Client: One tyrosine on my target lies against two helices of my 88-residue minibinder. The target is an HTH HARE-type domain-containing protein from Candidatus Woykebacteria.

Target sequence: MARRAKIPIGEKHVSRAIKTKGGRASLEEITQHIWQYYPTLVRPEVPELYYGAFRVLKDRVSGILTRQKGGSFRNVSGKWEEIKQGGRS

Starting binder: SSEEDLSILAEVLADPELARKLGRVLAAIQAADESAFDRAMPDFAKALEQYIQRTKDPELRRRMRRFETKLMMLGERFFDEAKRRAAQ

Consultant: That is the target's Y51, near W35, Y50 and F54, and it meets the binder's third and fourth helices. All structures and binding effects here are computed, not measured. Each variant is compared with the baseline, the best design so far.

Client: Binder M72 packs against those target aromatics, W35, Y50, Y51 and F54. Suppose M72Y is introduced. What happens to binding?

Consultant: It probably weakens sharply. No reliable bound arrangement emerges, perhaps because tyrosine's hydroxyl is costly to bury there.

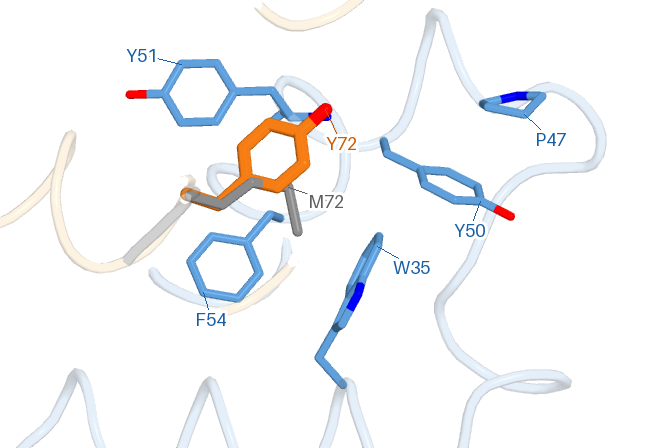
M72Y on the baseline pose, with the old side chain gray, the new one orange, and target W35, P47, Y50, Y51 and F54 blue. In every panel, a dashed line is a polar contact in that particular model; only those that persist from model to model count as bonds in the text.

Client: How does M72I look, against the same aromatics?

Consultant: Poor; predicted binding deteriorates and the pose is uncertain. Isoleucine is hydrophobic, but its short, branched shape may fit badly.

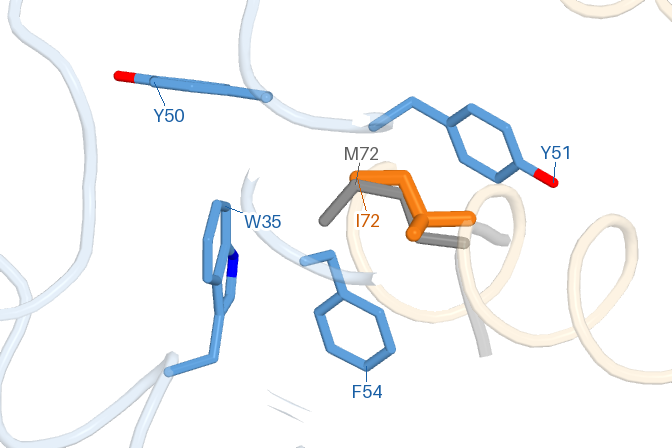
M72I with target W35, Y50, Y51 and F54.

Client: Binder K46 forms a salt bridge with target E48, E49 rests on P47 and Y50, and R77 touches E28. Would ordering K46A+E49G+R77K give me a better binder?

Consultant: No, a much worse one is predicted, with no dependable docking. Losing the salt bridge and putting flexible glycine in a helix could both hurt, but their effects are inseparable here.

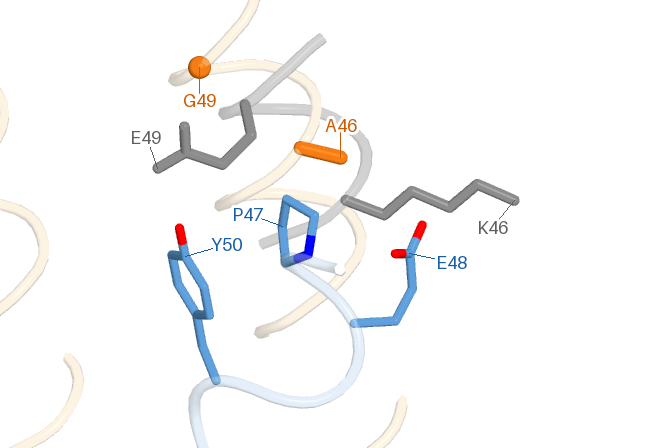
K46A+E49G with target P47, E48 and Y50.

Client: Binder E68 lies against target Y50. Is E68Y likely to gain or lose affinity?

Consultant: Likely to lose a great deal. The complex is poorly defined, and the bulky ring may not fit beside Y50.

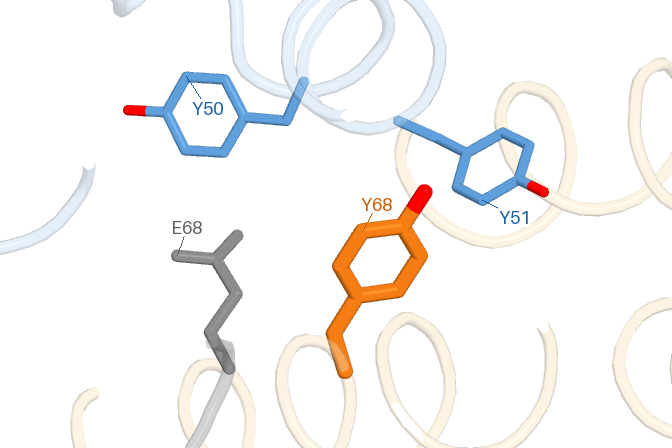
E68Y with target Y50 and Y51.

Client: Binder F37 touches target Y51, M72 the aromatic cluster, and R77 E28. Does F37A+M72R+R77Q leave binding intact?

Consultant: No, predicted binding is badly impaired and the placement is unclear. A charge among the aromatics is a plausible cause, though it isn't tested alone.

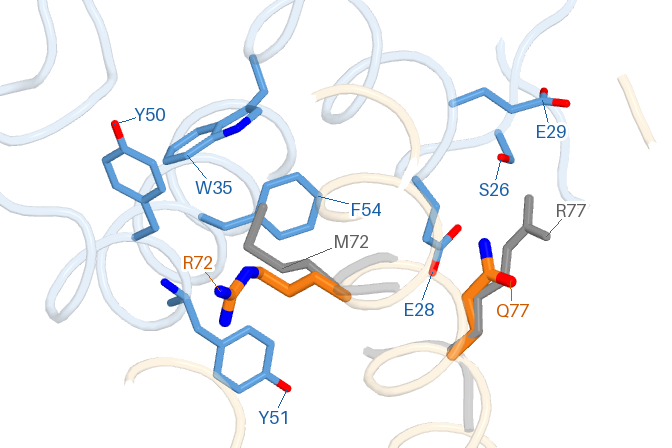
M72R+R77Q on the baseline pose, with target E28, W35, Y50, Y51 and F54.

Client: Suppose M72F replaces the methionine among those aromatics. What happens?

Consultant: Binding likely improves greatly, and this becomes the baseline. F72 packs against target Y50, Y51 and F54, though no longer W35, and binder T69 gains a hydrogen bond to Q32. A flat, nonpolar ring seems to suit the cluster. Tyrosine differs only by its hydroxyl, which points to that group as its problem.

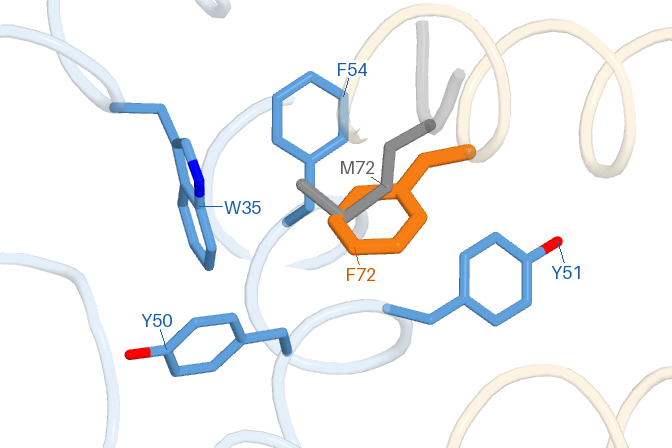
M72F with target W35, Y50, Y51 and F54.

Client: Binder F37 touches target Y51, and M73 touches E28, Q32 and F54. E76 has salt bridges to R55 and K58 and a backbone hydrogen bond to Y51. How does F37V+M73Y+E76Y look?

Consultant: Promising: predicted binding improves, and all three carry forward. V37 still touches Y51, and Y73 lies against E28 and K58. Y76 packs against Y51, F54, R55 and K58, and hydrogen-bonds to the target backbone at Y51 and R55. Broader packing may outweigh the lost salt bridges, but no single mutation can take the credit.

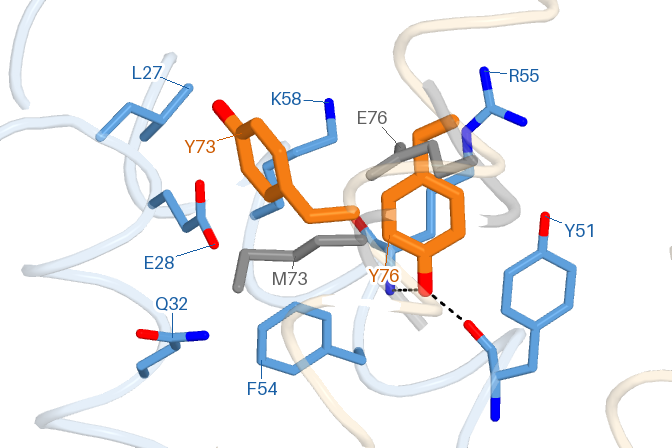
M73Y+E76Y with target E28, Y51, F54, R55 and K58.

Client: Binder R77 now has no lasting contact with the target. Would ordering R77K give me a better binder?

Consultant: No, a far worse one is predicted, without a settled pose. The charge is conserved, and the contacts don't explain the loss.

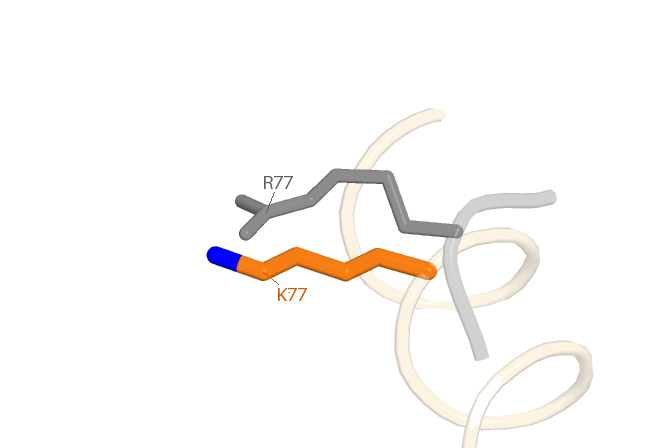
R77K on the baseline pose, with no target residue near enough to draw.

Client: Binder E49 rests on target P47 and Y50. Is E49N likely to gain or lose affinity?

Consultant: Likely to lose heavily, and the docking becomes unreliable. Asparagine is shorter, uncharged and less suited to a helix, any of which might undermine that packing.

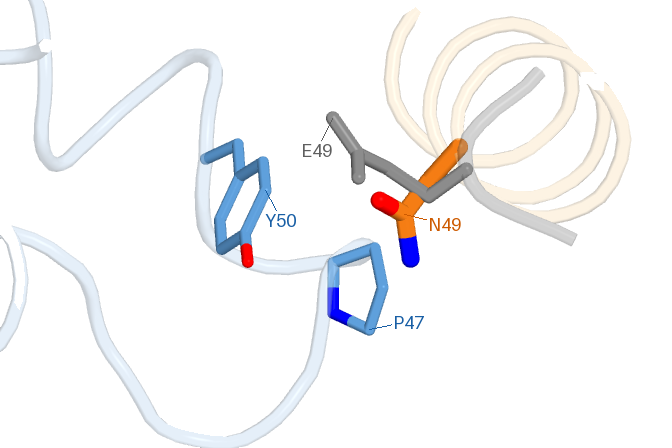
E49N on the baseline pose, with target P47 and Y50.

Client: Binder K46 pairs with target E48, R62 touches Q36, and F72 sits against Y50, Y51 and F54. Does K46P+R62K+F72M leave binding intact?

Consultant: No, predicted binding suffers severely, and no clear complex forms. Proline removes the salt bridge and may distort the helix, while methionine gives up the ring. Either could contribute.

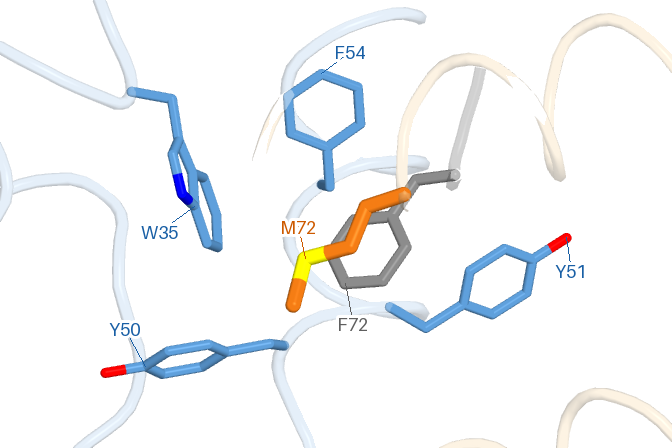
F72M with target W35, Y50, Y51 and F54.

Client: Binder V37 touches target Y51, E49 touches P47 and Y50, and F72 the aromatics. Suppose I introduce V37L+E49D+F72H?

Consultant: Binding probably weakens greatly, with the binder's position left in doubt. Histidine may be too polar for the cluster and aspartate too short, though neither is isolated.

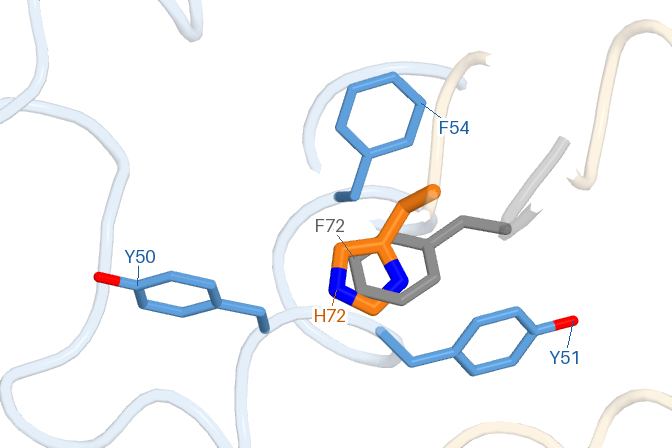
F72H with target Y50, Y51 and F54.

Client: Binder D80 forms a salt bridge with target R55. How does D80E look?

Consultant: Very poor; predicted binding falls steeply and the pose is unresolved. The extra methylene might misplace the charge, but that is a thin explanation for so large a loss.

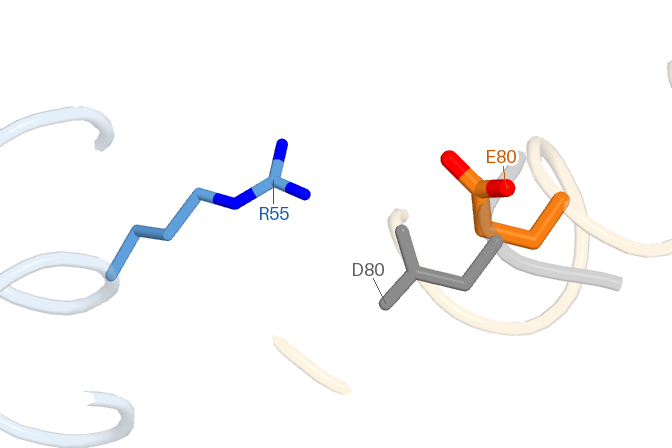
D80E on the baseline pose, with target R55.

Client: Binder E68 now only grazes target Y50. Would ordering E68L give me a better binder?

Consultant: No, a much worse one is expected. Leucine also just grazes Y50, and binder D80 gains a salt bridge to K58, so the contacts don't account for it. With tyrosine also faring badly, this position may prefer a polar or acidic side chain.

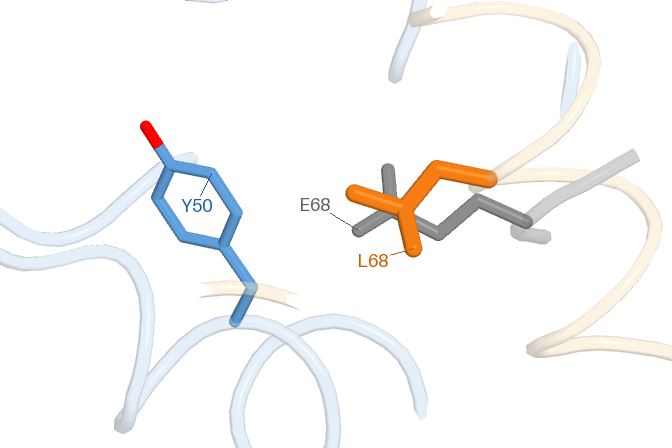
E68L with target Y50.

Client: Binder E34 pairs with target R55, P42 touches E48, and R62 touches Q36. Is E34D+P42S+R62P likely to gain or lose affinity?

Consultant: Likely to lose. S42 keeps the E48 contact and hydrogen-bonds to its backbone, and binder A45 picks up P47. But D34 loses the salt bridge and P62 scarcely reaches Q36. Those losses, or a proline straining the helix, may outweigh the gains.

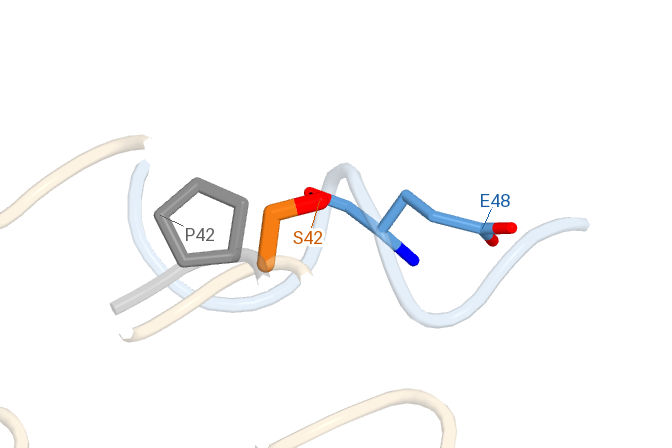
P42S with target E48.

Client: Binder R62 touches target Q36, R66 brushes Q32, and F72 meets the aromatics. Does R62G+R66K+F72T leave binding intact?

Consultant: No, predicted binding drops sharply, with no trustworthy pose. Threonine is probably too small and polar to replace the ring, and glycine may also loosen the helix.

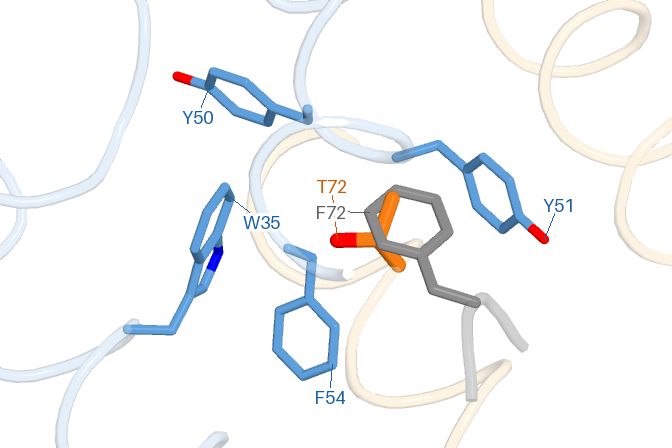
F72T with target W35, Y50, Y51 and F54.

Client: Binder K70 brushes target E28 and Q32, and Y73 lies on E28 and K58. Y76 contacts Y51, F54, R55 and K58. Suppose I introduce K70D+Y73W+Y76R?

Consultant: Probably little change in binding, so the baseline stays. W73 packs against L27, E28, F54 and K58 and hydrogen-bonds to E28, while D70 hydrogen-bonds to Q32. However, D70 sits near the like-charged E28, and R76, though touching Y51, sits near the like-charged R55. Binder R62 loses Q36, and D80 loses its bridge to R55. Gains and losses may cancel.

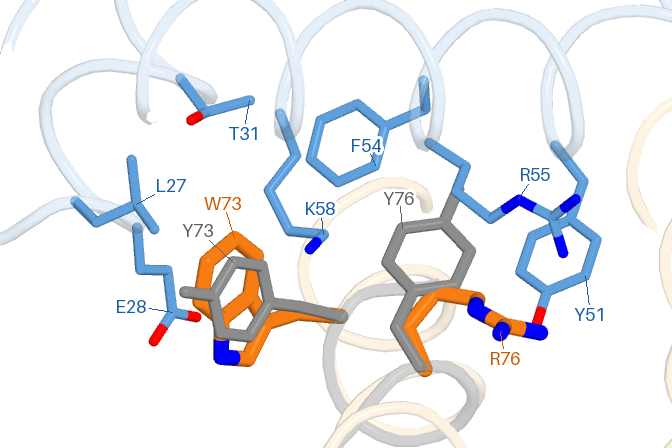
Y73W+Y76R with target L27, E28, Y51, F54, R55 and K58.

Client: Binder D57 is in a loop with no stable target contact, R66 brushes target Q32, and Y76 spans Y51, F54, R55 and K58. How does D57S+R66K+Y76N look?

Consultant: Promising: predicted binding improves, making this the baseline. S57 stays clear of the target and K66 still brushes Q32. N76 packs against and hydrogen-bonds to Y51 and R55, with its backbone also bonding to Y51. Binder D38 now pairs with R55, D80 switches from R55 to K58, and Y73 reaches F54. The compact amide may let its neighbors settle, although the other mutations could contribute.

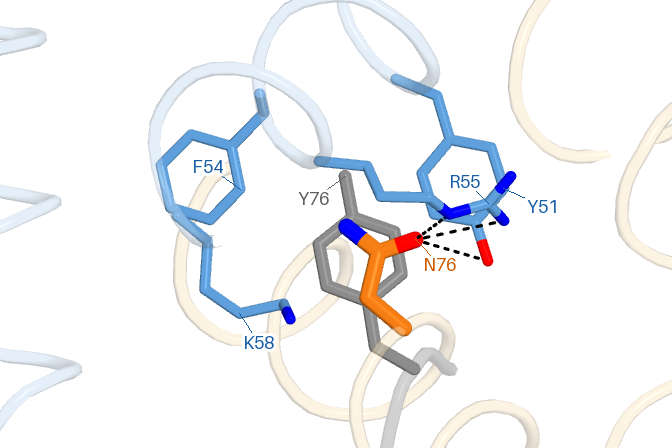
Y76N with target Y51, F54, R55 and K58.

Client: Binder K66 brushes target Q32, F72 sits in the cluster, and N76 bonds to Y51 and R55. Would ordering K66R+F72M+N76E give me a better binder?

Consultant: No, a far worse one is predicted, and its placement is uncertain. All three restore starting residues, so this probably reflects undoing earlier gains, including the ring at 72.

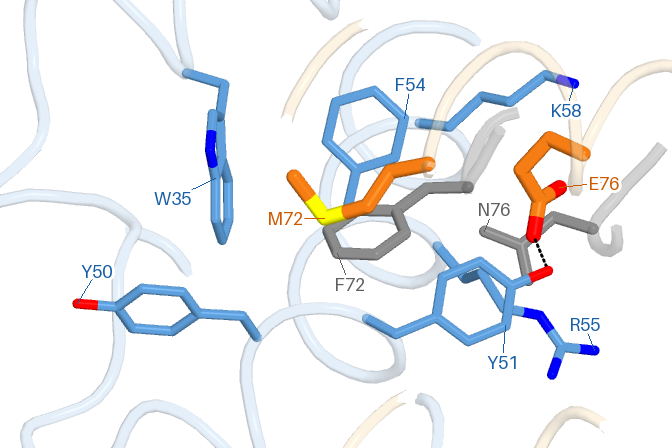
F72M+N76E with target W35, Y50, Y51, F54, R55 and K58.

Client: Binder E49 rests on target P47 and Y50, F72 meets the aromatics, and D80 pairs with K58 near the like-charged D59. Is E49F+F72M+D80E likely to gain or lose affinity?

Consultant: Likely to lose substantially, with no convincing complex. D80E alone is harmful in an earlier baseline, and methionine trails phenylalanine at 72, so the share due to E49F is unknown.

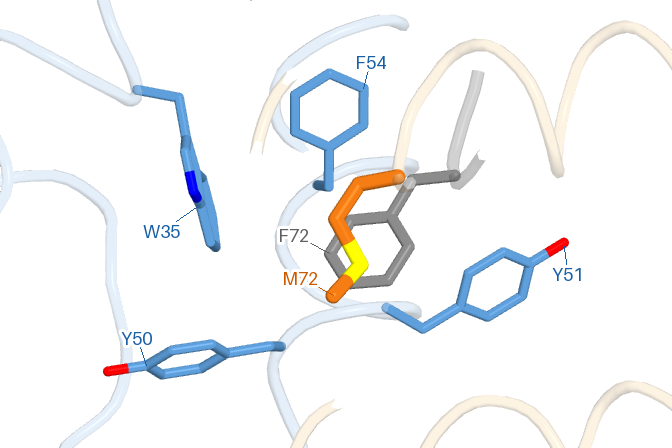
F72M with target W35, Y50, Y51 and F54.

Client: Which design comes out best overall?

Consultant: The one carrying F37V+D57S+R66K+M72F+M73Y+E76N relative to the start. It is predicted to bind far better, and its modelled interface is well defined.

Final binder: SSEEDLSILAEVLADPELARKLGRVLAAIQAADESAVDRAMPDFAKALEQYIQRTKSPELRRRMRKFETKLFYLGNRFFDEAKRRAAQ

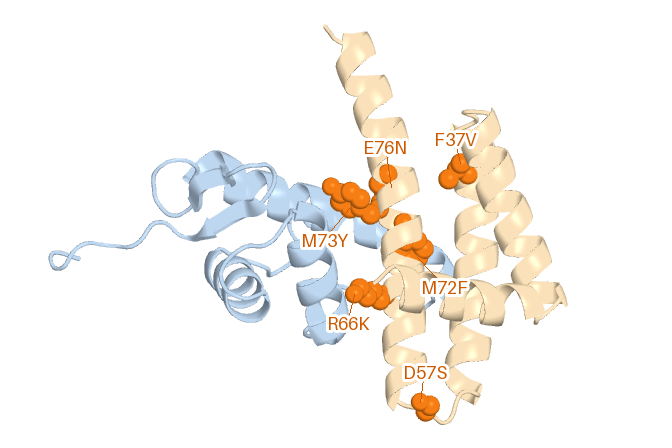
The final complex, with the target pale blue, the binder pale orange, and side chains that differ from the start as orange spheres.

Client: What does this target want from a binder?

Consultant: Above all, the predictions favor phenylalanine at binder position 72, against target Y50, Y51 and F54. Around it, V37 and M41 cover Y51, while T69 packs against W35 and F54 and hydrogen-bonds to Q32. They also favor an aromatic at 73, toward L27, E28, F54 and K58, and asparagine at 76, bonding to Y51 and R55, though that evidence comes from combined mutations.

At the rim, the favored design pairs binder K46 with target E48, D38 with R55, and D80 with K58, and rests E49 on P47 and Y50. The predictions argue against polar, charged or branched side chains at 72, hydrophobic replacements for E68, shortening E49, and probably new prolines or glycines in the contacting helices. Even conservative swaps deserve caution, since R77K and D80E each bring a large predicted loss.